Reviewing minibinder variants against a putative gluconeogenesis factor

The target was a bacterial putative gluconeogenesis factor.

Target sequence: MADLTAIVTVTDDGGSSGRLRREYRILPPGDIRNCMVALADDEALLSRLFQYRFPPAGKDLAGHSFGNLFLTALTHVTGDFTEAVRVSGKVLAIRGRIFPSTLANVTLEATLENGRRVRGETRISQSTARIRRIALVPRNVRPLAEALAAVAAADLIVLGPGSLYTSIIPNLLIPEMARAIARSKAPRVYIANLMTQPGETTGYTLADHVRAIQEHTPGRVLDWVVANHKVVSPAVARRYRRQGAQQVIVDLPALQKLGLRAILDNLIEEHGVIRHNSRRLARLLLEEFSSPRLN

Starting binder sequence: GKKRIFEYEVIERDGEEVREVELRFVVSAEERRIFIYRKNKDGEWELLGLEVLEDDDDPDDDELVAKGLAADKRYTNPKLIDEREE

Co-folded model of the target and the binder:
Amino acid sequence: MADLTAIVTVTDDGGSSGRLRREYRILPPGDIRNCMVALADDEALLSRLFQYRFPPAGKDLAGHSFGNLFLTALTHVTGDFTEAVRVSGKVLAIRGRIFPSTLANVTLEATLENGRRVRGETRISQSTARIRRIALVPRNVRPLAEALAAVAAADLIVLGPGSLYTSIIPNLLIPEMARAIARSKAPRVYIANLMTQPGETTGYTLADHVRAIQEHTPGRVLDWVVANHKVVSPAVARRYRRQGAQQVIVDLPALQKLGLRAILDNLIEEHGVIRHNSRRLARLLLEEFSSPRLN
Amino acid sequence: GKKRIFEYEVIERDGEEVREVELRFVVSAEERRIFIYRKNKDGEWELLGLEVLEDDDDPDDDELVAKGLAADKRYTNPKLIDEREE
Repeated sequence: MADLTAIVTVTDDGGSSGRLRREYRILPPGDIRNCMVALADDEALLSRLFQYRFPPAGKDLAGHSFGNLFLTALTHVTGDFTEAVRVSGKVLAIRGRIFPSTLANVTLEATLENGRRVRGETRISQSTARIRRIALVPRNVRPLAEALAAVAAADLIVLGPGSLYTSIIPNLLIPEMARAIARSKAPRVYIANLMTQPGETTGYTLADHVRAIQEHTPGRVLDWVVANHKVVSPAVARRYRRQGAQQVIVDLPALQKLGLRAILDNLIEEHGVIRHNSRRLARLLLEEFSSPRLN
Repeated sequence: GKKRIFEYEVIERDGEEVREVELRFVVSAEERRIFIYRKNKDGEWELLGLEVLEDDDDPDDDELVAKGLAADKRYTNPKLIDEREE
């Protein structure tokens, strides 16, 4: 059993999280809630309650997640978002710890290849042009001290899985966080995206993802990539292609040139949508990075 | 554990650059892994990474590496230059 700490970006501006962020001036709770449920017993009634979404029948509650409302209320009661997260984690009996990457109120801004600037995670995700760079607004925010300490003490640093520009890179845009990862002696592992995301990463290979990460950091932050090499079924491939998405190509020569080594496995589950086989992925990480290093 | 070693000469494409390189695949039945090495310009084998065998893969399958390599568009024109057991 590993001692797990999750560091979660706070740039979400859409849906229930975006509404609560705007209306109650809190950090967006949605990604934190999803992480808590992932670290809790997924069969527990409280976990299901945290994920419950109010149906459209009601006006004011429609579309809100119970977990998001719980975190919002608890933040106001305690006056401290970090404390609200910690207490909520105890309520769900989560395995490990969860920290927001920063307590600063940050917005994500993209500069597109066509020169346009787009602000906000939702608008960036809807853009059709390729992203040249992203940044936080404001740029020079401090990380949560506990998050920084966890990175400094880690025996294994894992980036992902998650959206390249809206989940993975945003935490690396916090300068102290990026420097802590770059200075770490622990293995630094990127969990490769399975499918491209239309607009955001249209046509990206795995090396393109790594290149994007490295272009946004002041130093080298990756040693390994863990990637899927199982080809998705033709039916699934056609469905995703109609949506403008393709399976990410694993280009070993390009990865080597970028200084990375690869671990390839069958990491896909096909249950209506494509997602990582989380149990297999967790086992792989423990097996490969808890033993003596590969030569 | 029993290991099988396959060495191939392949065409490696990196953007517009094209070159012949040697790859070494070490199939470890005990670890259920295929270790992948690339020969650098100094003649030394550098580890590229590894592949985890599926539960139903047979490490003793003579065609396991060849089938994977033939299906893999990352390298082209594979030519087997050595095969041995340890």

All structures and binding outcomes described here were computed predictions, and none was measured.

The first step was E51F, in the binder's fourth strand, where Glu51 lay against the target's Leu264. Predicted affinity increased, and the variant became the current lead. Phe51 rested against His229 in a target loop. An aromatic ring probably suited the surface around a histidine and a leucine better than a carboxylate, which is costly to remove from water.

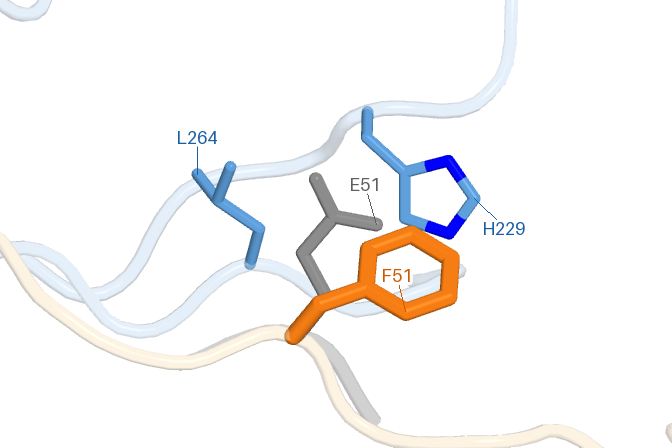
E51F is shown with target His229 and Leu264, with the old side chain in gray, the new one in orange and target residues in blue. Each close-up shows one of several predicted models, with close polar atoms joined by dashes; a bond that most other predictions lack is treated as absent in the text.

Step two combined E46A+G68Y. Glu46, in the binder's fourth strand, had hydrogen bonded to target Gln256, while Gly68, in the binder's helix, had no steady partner on the target. The modelled interaction got stronger, and both mutations were kept. Ala46 gave up the hydrogen bond, Tyr68 reached target His229, and Phe51 added contact with target Leu264. A second ring beside His229 was a plausible source of the gain, although this step alone could not separate the two mutations.

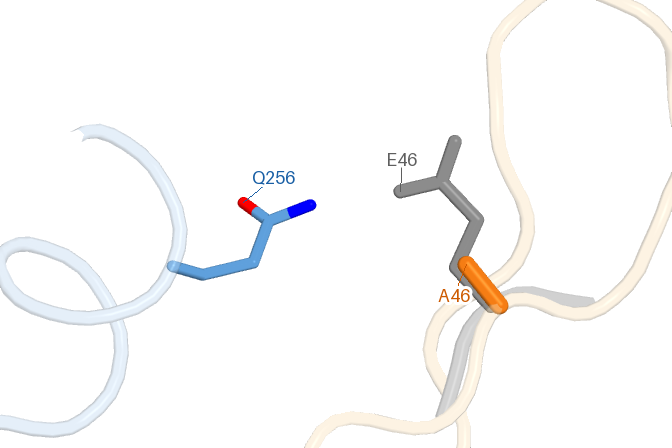
E46A is shown with target Gln256.

Step three, E12F, replaced a glutamate in the binder's first strand that leaned on Pro253 in a target helix. This variant was predicted to bind worse and was set aside. Phe12 found no lasting contact with the target. Binder Ile36 gained contact with target Leu252, but binder Asp14 and Glu17 both lost their salt bridges to target Lys257. The ring may have disturbed how this acidic stretch met the helix.

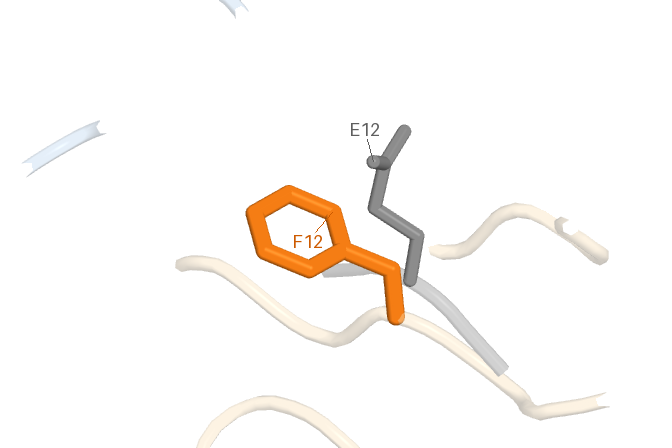
E12F is shown with the old binder laid onto the new pose and no target residue near enough to draw.

In step four, L48I changed a fourth-strand residue whose side chain touched target Gln256 and whose backbone hydrogen bonded to that of target Ala262. The mutation was expected to enhance affinity, so it joined the current lead. Ile48 kept both interactions, while binder Asp14 gained contact with target Ala254 and binder Tyr75 with target Leu252. Isoleucine branches at its beta carbon and favors strands, so it may have steadied the pairing with the target.

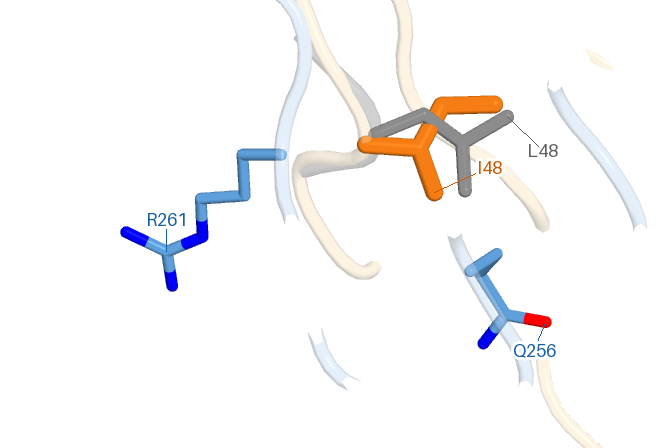
L48I is shown with target Gln256 and Arg261.

Step five was V52F, farther along the same strand. Val52 shared a backbone hydrogen bond with target Leu264 and sat against target Asp265. Predicted affinity decreased sharply, and the current lead kept its valine. The variant could not be placed reliably on the target, leaving no trustworthy contacts to interpret. One possibility was that the ring was too bulky to fit while the two backbones stayed paired.

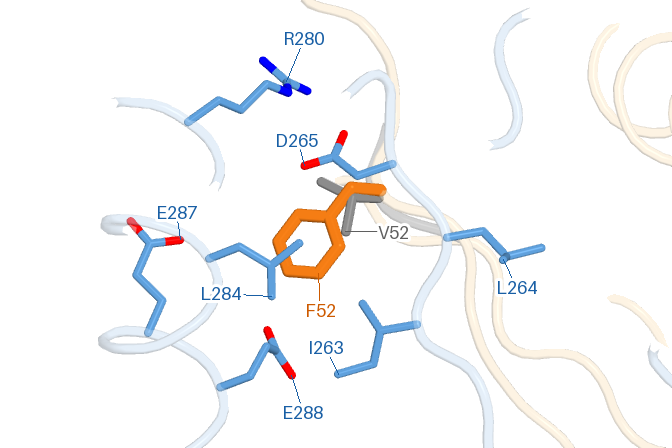
V52F is shown with target Ile263, Leu264, Asp265, Arg280, Leu284, Glu287 and Glu288.

Step six made R74Q in a binder loop, where Arg74 lay over target Asp251 and Pro253. The variant was predicted to bind better and became the current lead. Gln74 touched the same two residues, so the contacts did not explain the gain. Arginine had formed no salt bridge with Asp251, and a shorter, neutral side chain may have covered that surface at less cost in flexibility.

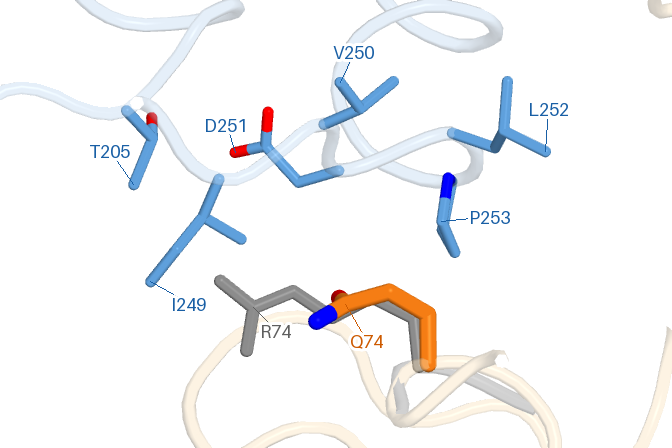
R74Q is shown with target Thr205, Ile249, Val250, Asp251, Leu252 and Pro253.

Step seven, L47F, returned to the fourth strand, where Leu47 rested on target Arg261 and also made a backbone hydrogen bond to it. Predicted affinity stayed about the same, and the mutation was not adopted. Phe47 touched both Trp224 and Arg261 of the target, but the hydrogen bond was gone. The added contact and the lost bond may have roughly cancelled.

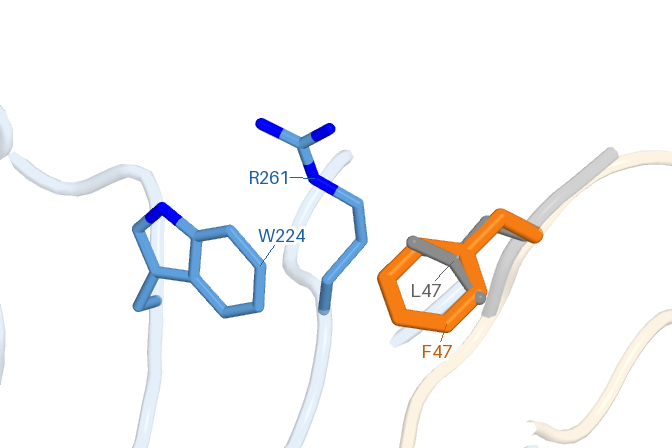
L47F is shown with target Trp224 and Arg261.

Step eight was R13N+L47F. Arg13, in the binder's first strand, only grazed target Pro253, and Leu47 engaged target Arg261 as before. The modelled interaction was essentially unchanged, and the current lead stood. Asn13 remained at the margin of Pro253, while Phe47 again met target Trp224 and Arg261. Binder Glu16 took over from Glu17 in a salt bridge to target Lys257, suggesting that neighboring acids could stand in for each other.

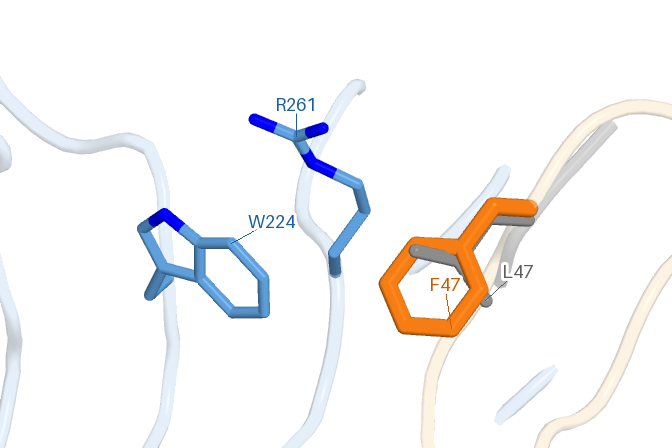
L47F, from the R13N+L47F pair, is shown with target Trp224 and Arg261.

Step nine paired R38K+Y75F. Arg38, in the binder's third strand, scarcely reached target Gln256, and the binder's loop residue Tyr75 covered target Leu252 and Pro253. The variant was predicted to bind about as well as the current lead, and neither mutation was kept. Lys38 lay against Gln256 and hydrogen bonded to it, while Phe75 preserved both of the tyrosine's contacts. The ring at position 75 therefore seemed to matter more than its hydroxyl, though opposing effects of the two mutations could not be excluded.

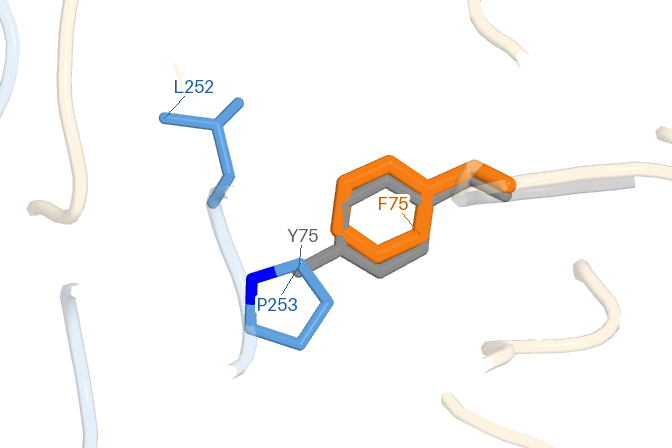
Y75F is shown with target Leu252 and Pro253.

Step ten, A46E, put the starting glutamate back where Ala46 had no steady contact with the target. Predicted affinity held level, and alanine stayed. Glu46 recovered its hydrogen bond to target Gln256, which perhaps offered little over bonding with water. The indifference of this position pointed to G68Y as the likely source of the gain in step two.

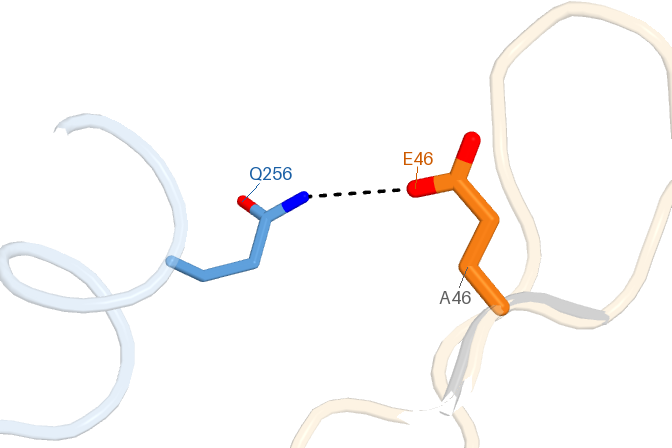
A46E is shown with target Gln256.

Step eleven introduced D14W in the first strand. Asp14 had nestled against target Pro253, Ala254 and Lys257, forming a salt bridge with the lysine. The modelled interaction got weaker, and the mutation was dropped. Trp14 still touched Pro253 and Ala254 but no longer engaged Lys257, and binder Glu17 lost its bridge to that lysine too. As with E12F, a large ring apparently could not make up for lost charge pairing.

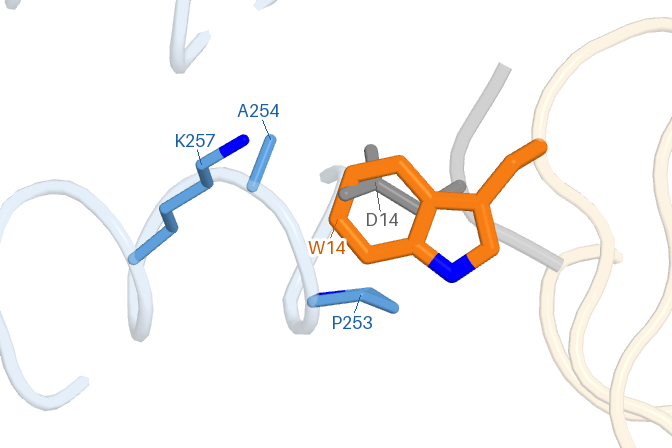
D14W is shown with target Pro253, Ala254 and Lys257.

Step twelve combined E12V+G49W. Glu12 lay against target Pro253, while Gly49, in the middle of the binder's fourth strand, just brushed target Ala262. Together the mutations were expected to reduce affinity greatly, and neither was carried forward. Val12 had no steady target contact, Trp49 pressed against target Leu252, Gln256, Arg261 and Ala262, and the binder shifted position.

New contacts appeared, including a hydrogen bond from binder Gln74 to target Gln256. However, binder Asp14 left target Pro253, Glu17 lost its bridge to target Lys257, and Leu47 lost its backbone bond to target Arg261. Tryptophan probably wedged into a space suited to glycine, but E12V may have shared the blame, since replacing Glu12 had been unfavorable before.

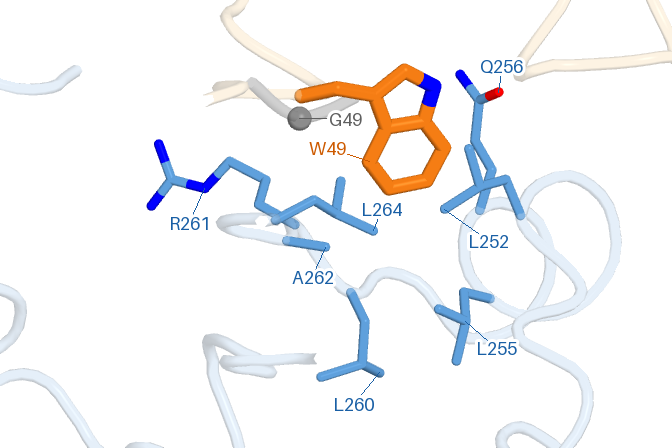
G49W is shown with target Leu252, Leu255, Gln256, Leu260, Arg261, Ala262 and Leu264.

Step thirteen was R38T+V52T. Arg38 made only glancing contact with target Gln256, and Val52 paired with the backbone of target Leu264 while touching Asp265. Predicted affinity decreased, leaving the current lead in place. Thr38 stayed marginal, while Thr52 kept the valine's interactions and added a hydrogen bond to Asp265. Binder Glu31 also reached target Arg293. These contacts did not account for the loss. Position 52 may prefer a compact nonpolar side chain, but neither mutation was tested alone.

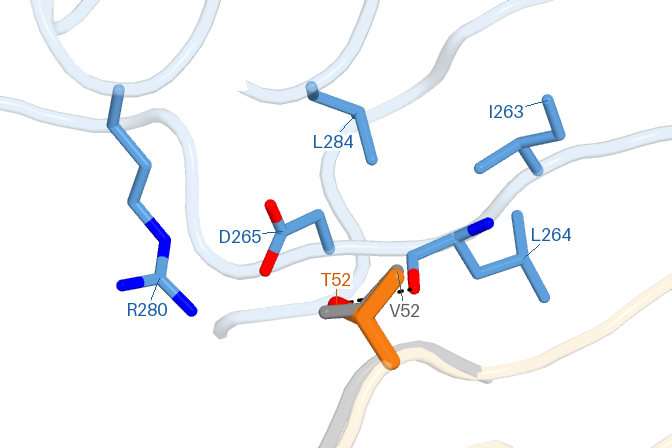
V52T is shown with target Ile263, Leu264, Asp265, Arg280 and Leu284.

Step fourteen made F51A, where the binder's Phe51 lay across target His229 and Leu264. The variant was predicted to bind worse, so phenylalanine was retained. Ala51 hardly reached either residue. Together with step one, this suggested that the ring itself contributed, beyond any benefit of removing the glutamate's charge.

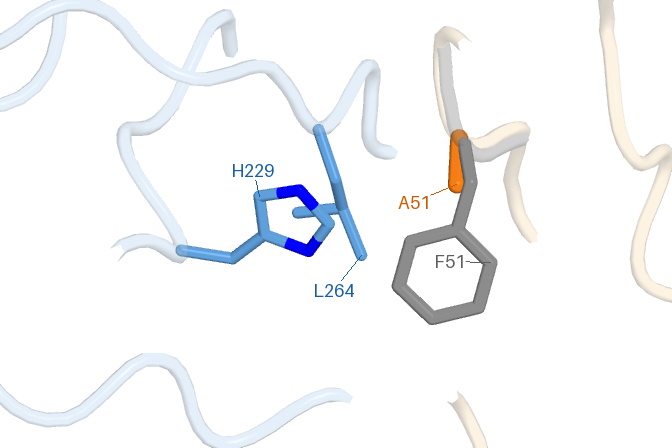
F51A is shown with target His229 and Leu264.

The best design overall was the one reached in step six. It carried E46A+L48I+E51F+G68Y+R74Q, had a confidently modelled interface, and was predicted to bind far better than the starting binder.

Final binder sequence: GKKRIFEYEVIERDGEEVREVELRFVVSAEERRIFIYRKNKDGEWALIGLFVLEDDDDPDDDELVAKYLAADKQYTNPKLIDEREE

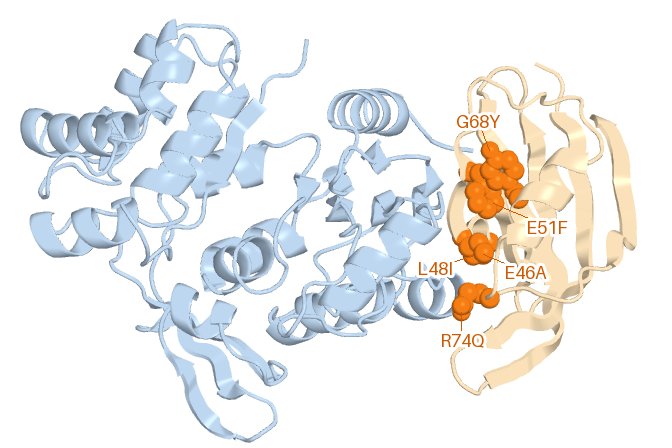
The final complex is shown with the target in pale blue, the binder in pale orange and side chains that differ from the start as orange spheres.

The predictions favored a binder whose fourth strand paired with the target's strand, through backbone hydrogen bonds from Ile48, Leu50 and Val52 to target Ala262 and Leu264. Along that binder strand they preferred isoleucine at 48, an aromatic ring at 51 and compact valine at 52, with glycine the safer choice at 49. Binder Tyr68 probably helped Phe51 cover target His229.

Around target Pro253, the preferred binder residues were glutamate at 12, glutamine at 74 and an aromatic ring at 75. Binder Asp14 and Glu17 supplied negative charge for target Lys257, and binder Arg33, which was never varied, bridged target Glu287 and Glu288. Binder positions 46 and 47 tolerated the alternatives tried, and extra side-chain hydrogen bonds brought no evident gain. The predictions argued against large rings at binder positions 12 and 14, against giving up the salt bridges to Lys257, and most strongly against bulk at 52 and probably 49, where the two strands met.